Reading a nanobody's contacts with PqqD, one edit at a time

The target was the pyrroloquinoline quinone biosynthesis protein PqqD from the Terrabacteria group, given as a sequence that may be a single domain of the protein. PqqD is known as a small protein that binds the precursor peptide from which the cofactor PQQ is made.

The target sequence was: MGWTRSSTPRLARGVRLRWDPGRGRHLLLLPERVVVLNETAGAILELCDGERPVSDVVREMEARYGARGIESDVLEFLERMNEEGWIT

The binder was a nanobody of 122 residues, numbered straight along the chain rather than by an antibody scheme. Its starting sequence was: QVQLQESGGGLVQAGDSLRLSCTTSGSSFSEFIMGWFRQAPGEEREFGASITGGGRTNYADSVKGRFTISRDNAKNTVYLQMNSLKAEDTAVYYCAAEKLNIRVAEPGYDYWGQGTQVTVSS

Everything below, structures and outcomes alike, was computed; the changes in binding are predictions, and no experiment stands behind them.

The chemical problem here was a mixed surface. The target offered a strand edge around V35, V36 and N38, greasy patches near W19, Y65 and I70, and charges of both signs: R23, R25 and R64 on one side, D73 and E76 on the other. In the starting model, the binder's long third loop (CDR3) ran along the strand edge, with L100 and I102 against greasy patches and E98 in a salt bridge with the target's R25. The second loop (CDR2) lay near the target's R64 and Y65. A binder had to satisfy the polar backbone, match the charges and fill the greasy spots without crowding any of them.

The first variant carried R56→Y, in CDR2. If R56→Y is made, the binder is predicted to bind the target better. The old arginine lay against the target's R64, placing two positive charges close together. The new tyrosine kept that contact without the charge. Relief of the repulsion is a likely reason for the gain. This variant became the parent.

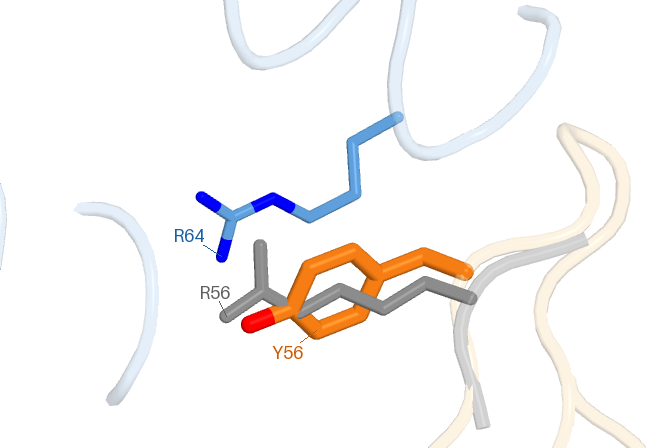
R56→Y in CDR2, with the old side chain in gray, the new one in orange and the target's R64 in blue. These views use one predicted model apiece and draw its polar contacts as dashes; a bond that most other predictions lack is treated as absent in the text.

The next variant carried G54→A, also in CDR2. Flag on G54→A: a possible no-op for affinity, by prediction. In the parent, G54 made a backbone-to-backbone hydrogen bond with the target's R64. The alanine gave that up but rested its small side chain on the target's Y65, while the binder's F47 gained contact with the target's W19. The loss and the gains may have cancelled. The parent was unchanged.

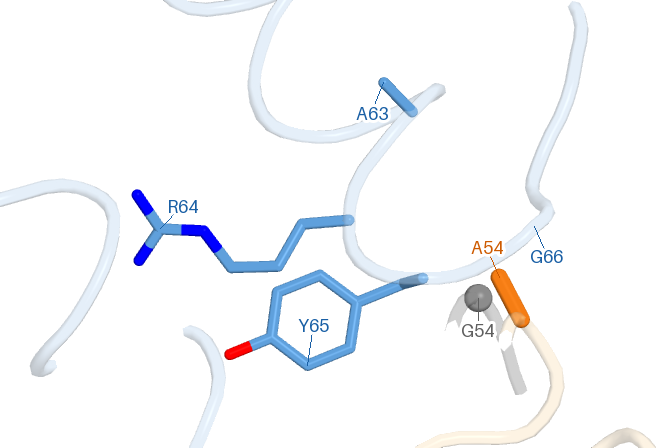
G54→A in CDR2, beside the target's A63, R64, Y65 and G66.

P107→G came next, in CDR3 beside the target's strand edge. If P107→G is introduced, the predicted verdict for binding is improvement, and a large one. The proline had only been near the target's V36 and N38. The glycine formed a backbone-to-backbone hydrogen bond with V36, and nearby N101 gained a backbone hydrogen bond to the target's N38. F47 lost its contact with the target's R23, and G54 its backbone bond with R64. Proline's ring restricts the backbone, so a plausible reading is that glycine let the loop pair with the strand. The variant became the new parent, carrying R56→Y and P107→G.

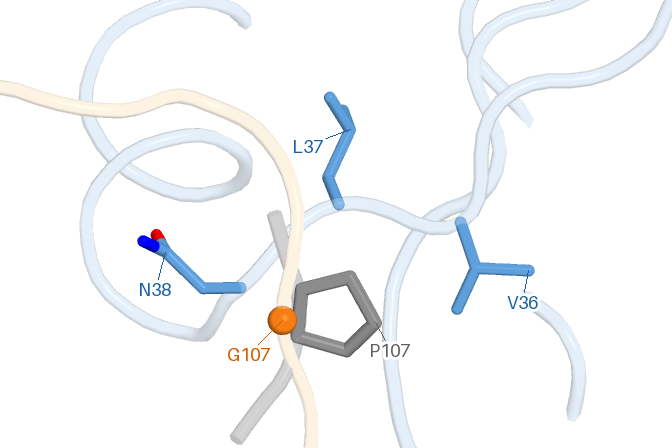
P107→G in CDR3, alongside the target's V36, L37 and N38.

Then R103→A was tried, at the acidic end of the site. The way the model sees it, R103→A is a non-event for binding. The arginine had formed salt bridges with the target's D73 and E76, and the alanine lost both. In exchange, its backbone bonded to the target's R80, and G54 recovered its backbone bond with R64. The binder's I102 lost touch with V74. The salt bridges were perhaps worth little overall, as can happen when charges must give up water to meet. The parent stayed as it was.

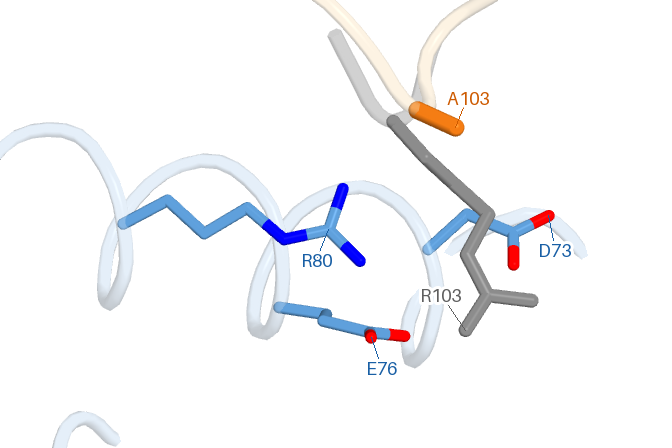
R103→A in CDR3, near the target's D73, E76 and R80.

G108→E put an acid next to the glycine at 107. If G108→E is made, the binder is predicted to bind the target worse. On charge alone the edit looked sensible, since the target's R25 was close by. Yet the glutamate came only near R25 and V36, without a salt bridge, even as G54 regained its backbone bond with R64. The contacts do not explain the loss; they show only that the hoped-for charge pair did not form. The edit was dropped.

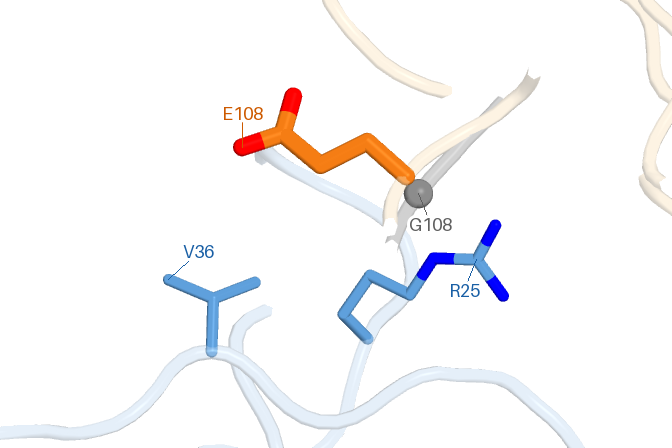
G108→E in CDR3, near the target's R25 and V36.

Two edits came together in the next variant, G54→E in CDR2 and Y109→Q in CDR3. Flag on the pair: a possible affinity loss, by prediction. E54 gained contact with the target's Y65 and G66. Y109 had rested against the target's R25, and Q109 was merely in its neighborhood. The backbone bond between G107 and the target's V36 also disappeared. The smaller, non-aromatic glutamine may have covered R25 less well, but the pair cannot say which edit did the harm. The parent was kept.

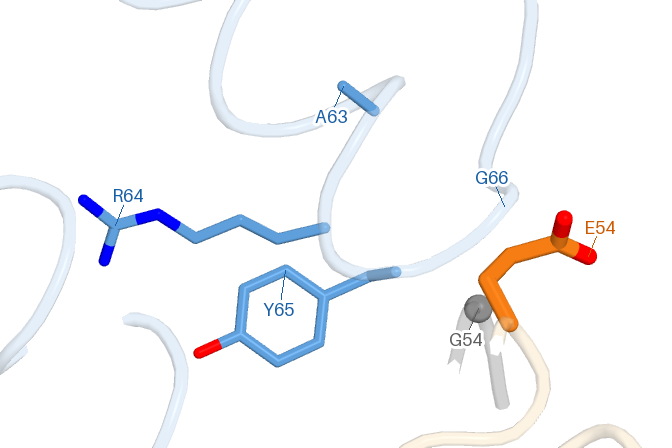
G54→E in CDR2, beside the target's A63, R64, Y65 and G66.

G107→E revisited the position beside the strand edge. If G107→E is introduced, the predicted verdict for binding is impairment, and a severe one. The backbone pairing with the target's V36 was gone, and the glutamate sat only near R25 and N38. E98 lost its hydrogen bond to the backbone of the target's E39, and N101 its backbone bond to N38. Contacts gained by F47, G54 and D61 did not make up for this. A long charged side chain probably suited this tight position badly. The parent remained.

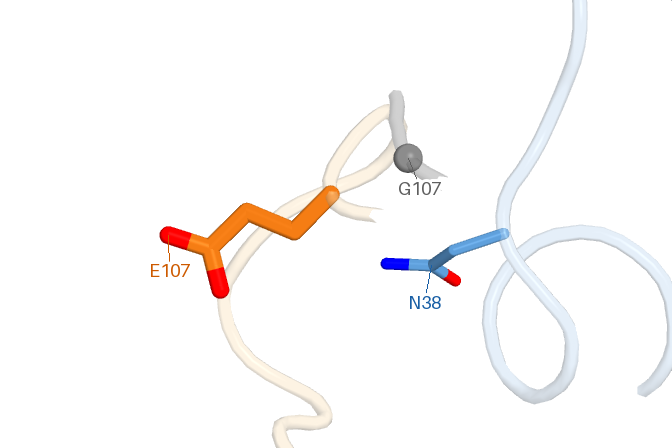
G107→E in CDR3, near the target's N38.

The following variant combined G107→N with Y109→I. The way the model sees it, this pair is a loss for binding. N107 made a new hydrogen bond and close contact with the target's N38, but the backbone pairing with V36 was lost. I109 no longer lay firmly against R25, as the tyrosine had. The new polar contact may not have repaid those losses, though the two edits cannot be separated here. Neither was carried forward.

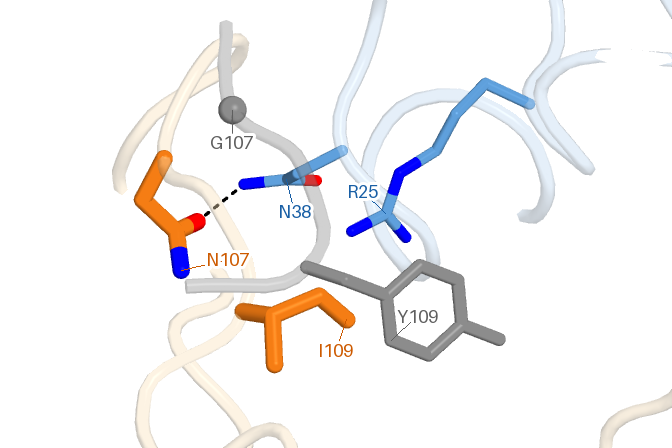
G107→N and Y109→I in CDR3, near the target's R25 and N38.

L100→I and I102→P were then made together, in the greasy middle of CDR3. If both are made, the binder is predicted to bind the target worse. I100 kept the old contacts with the target's T40 and Y65. P102 traded I70, D73 and V74 for A41, I44 and F77, and its backbone bonded to R80. The whole binder settled differently on the target, with R103's salt bridges and N101's backbone bond to T40 lost. A change of placement that broad hides any single cause. The parent was unchanged.

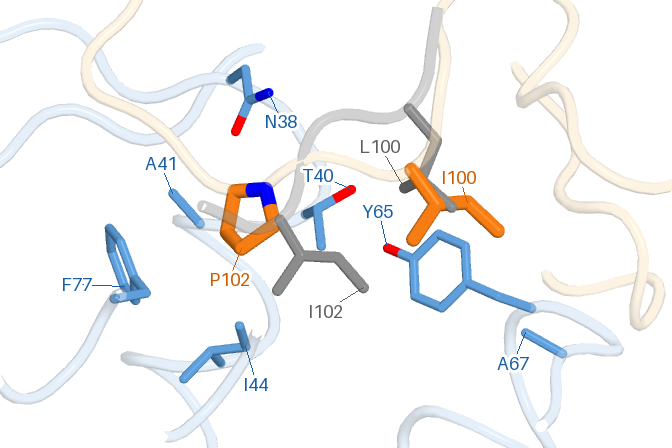
L100→I and I102→P in CDR3, among the target's N38, T40, A41, I44, Y65, A67 and F77.

N58→F tested a large aromatic in CDR2. Flag on N58→F: a possible affinity loss, by prediction. The asparagine had touched the target's W19. The phenylalanine did not take up that contact and came only near the acidic E39, a poor partner for a greasy ring. G107's backbone bond with V36 was lost as well, while G54 regained its own with R64. The mismatch near E39 may have contributed. N58 stayed.

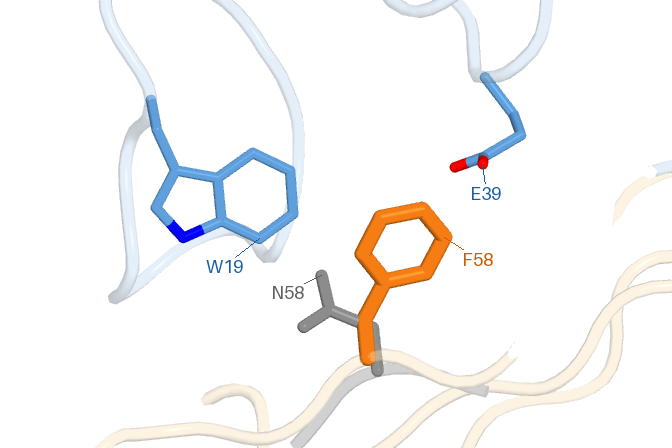
N58→F in CDR2, near the target's W19 and E39.

V104→A trimmed a side chain in CDR3. If V104→A is introduced, the predicted verdict for binding is no change. Residue 104 held the target's N38 through its backbone, and that bond survived the edit, which probably explains the tolerance. G107 swapped its backbone bond with V36 for one to R25, so losing the V36 pairing was not always costly. The parent stayed in place.

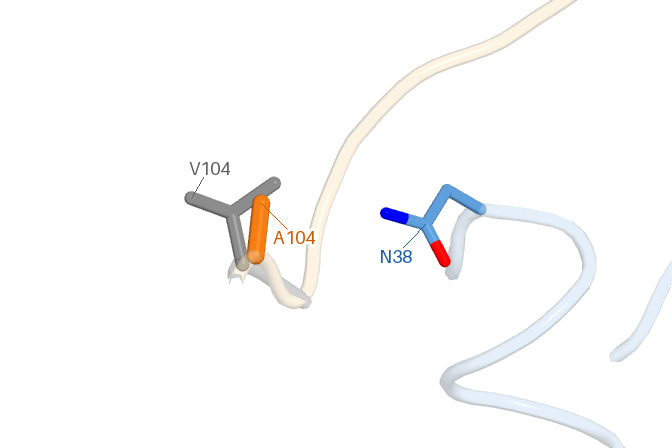
V104→A in CDR3, near the target's N38.

Y109→H changed the tyrosine over R25 by itself. The way the model sees it, Y109→H is a loss for binding. The histidine made a hydrogen bond to the target's R25, but N101 lost its backbone bonds to N38 and T40, and L100 lost contact with T40. One new polar bond perhaps did not replace the tyrosine's broader contact. The tyrosine was retained.

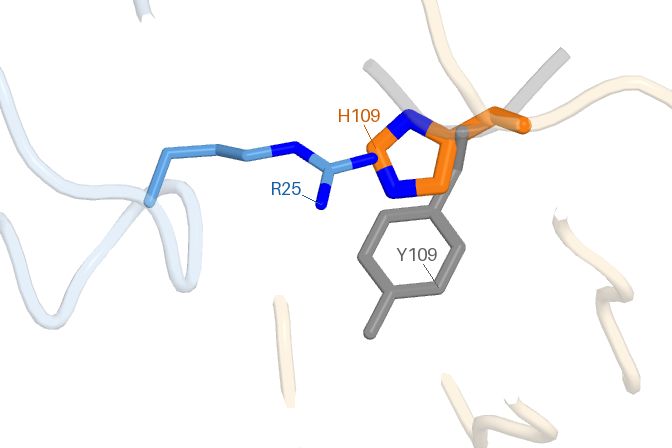
Y109→H in CDR3, near the target's R25.

G54→A and R103→A, each predicted neutral alone, were next combined. If both are made, the binder is predicted to bind the target better. A54 lay against the target's Y65. A103 gave up the salt bridges with D73 and E76 and was left only near R80. F47, in the framework, gained a backbone-to-backbone hydrogen bond with the target's P21. The small greasy contact at Y65 may have helped, but neither edit can claim the gain. The variant became the new parent, adding both edits to R56→Y and P107→G.

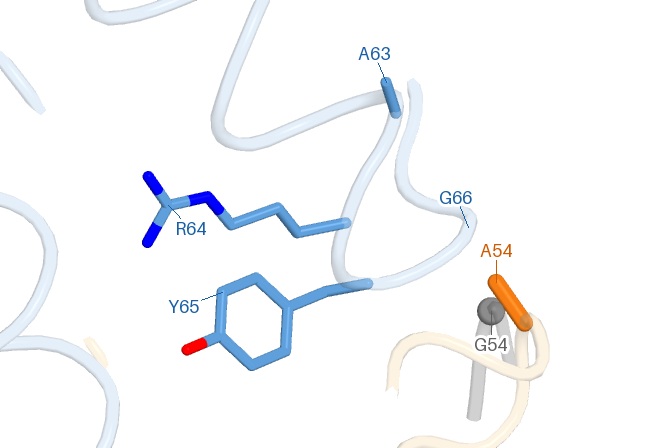
G54→A in CDR2, beside the target's A63, R64, Y65 and G66.

Y109→V was tested on this new parent. Flag on Y109→V: a possible affinity loss, by prediction. The valine came near the target's R25 without resting on it as the tyrosine had. F47 lost its contact with W19 and its backbone bond with P21, although I33 gained contact with Y65. A short greasy side chain was likely a poor cover for a long, charged arginine. The parent held.

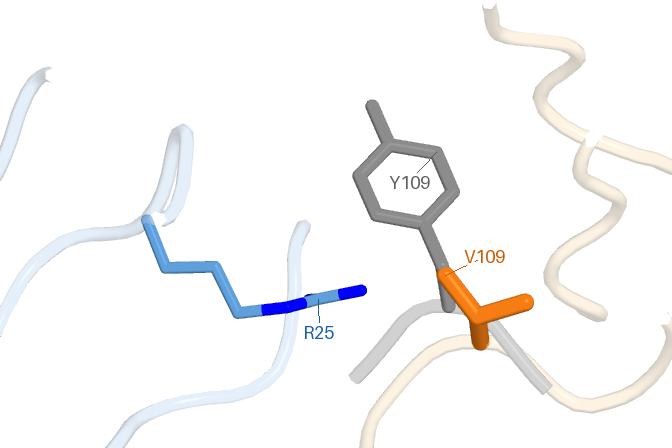
Y109→V in CDR3, near the target's R25.

E106→W put a bulky aromatic beside the strand edge. If E106→W is introduced, the predicted verdict for binding is impairment, again severe. The local contacts looked richer: W106 kept V35, added the target's W86 and made a backbone bond to N38. Elsewhere, F47 lost W19 and P21, and F37 lost R23. The tryptophan's bulk may have disturbed the fit, but the contacts do not account for so large a drop. E106 was kept.

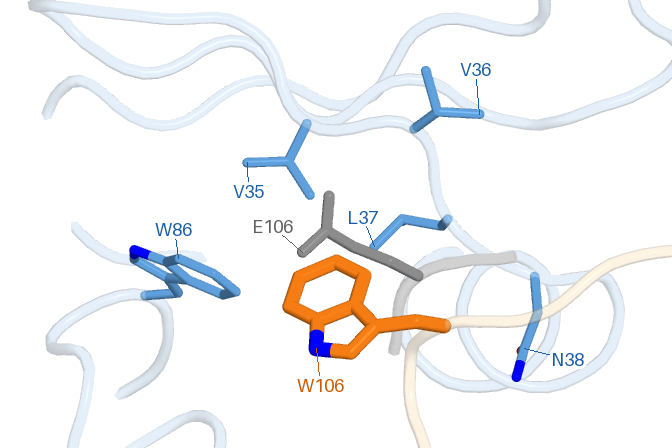
E106→W in CDR3, among the target's V35, V36, L37, N38 and W86.

A54→L enlarged the small residue in CDR2. The way the model sees it, A54→L is a loss for binding. The alanine's contact with the target's Y65 gave way to contacts with A63 and G66. The longer side chain was probably too large to keep the better placement. The parent again stood.

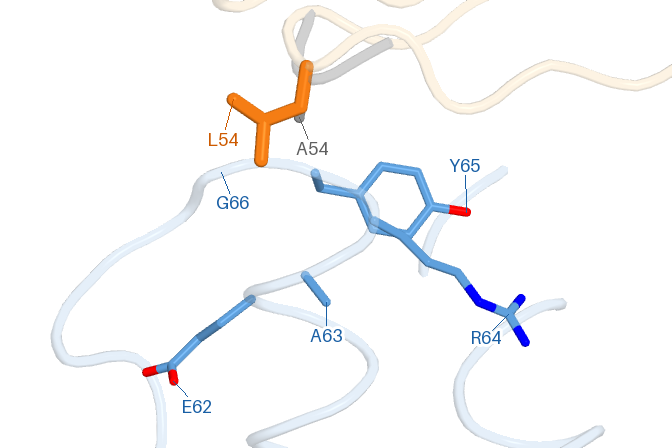
A54→L in CDR2, among the target's E62, A63, R64, Y65 and G66.

The best design overall was therefore the parent carrying R56→Y, P107→G, G54→A and R103→A, predicted to bind far better than the start. Its sequence was: QVQLQESGGGLVQAGDSLRLSCTTSGSSFSEFIMGWFRQAPGEEREFGASITGAGYTNYADSVKGRFTISRDNAKNTVYLQMNSLKAEDTAVYYCAAEKLNIAVAEGGYDYWGQGTQVTVSS

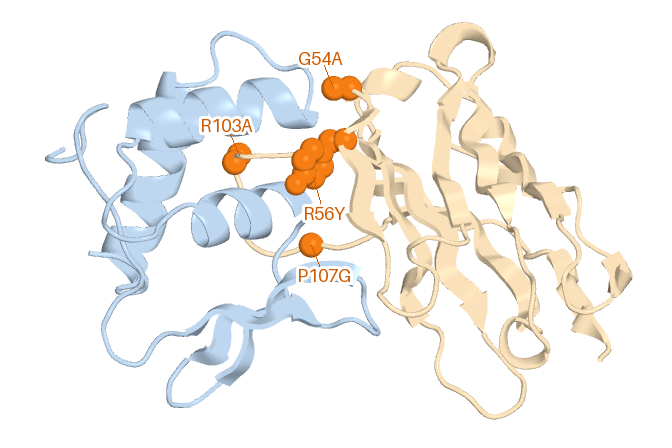
The whole complex, with the target in pale blue, the binder in pale orange and the changed side chains as orange spheres.

What this target wants, as far as the predictions favor anything, is a close-fitting CDR3 along its strand edge. Position 107 favored glycine: proline and glutamate were both predicted clearly inferior, and asparagine fared worse in a paired edit. Pairing with V36 seems useful, but V104→A lost it without a predicted cost, so it is not the whole story. At 104 the backbone bond to N38 mattered more than side chain size.

Position 109 favored tyrosine against R25. Histidine and valine each lost ground alone, as did glutamine and isoleucine in pairs, so neither a hydrogen bond nor greasiness was enough. Beside it, E98 kept a salt bridge with R25 and was never tested. L100 and I102 filled greasy ground near T40, Y65 and I70; the predictions favor leaving them, though they were changed only together.

In CDR2, position 56 favored an uncharged aromatic over a positive charge facing R64. Position 54 favored something small, glycine or alanine; leucine was worse, and glutamate was worse in a pair. Asparagine suited 58 better than phenylalanine. At 103, the salt bridges to D73 and E76 appeared dispensable.

The things to avoid are like charges near R64, bulk at 54 or 106, and acids at 107 or 108 placed in the hope of reaching R25. A new contact is not a gain by itself: several variants added one and were still predicted to bind worse.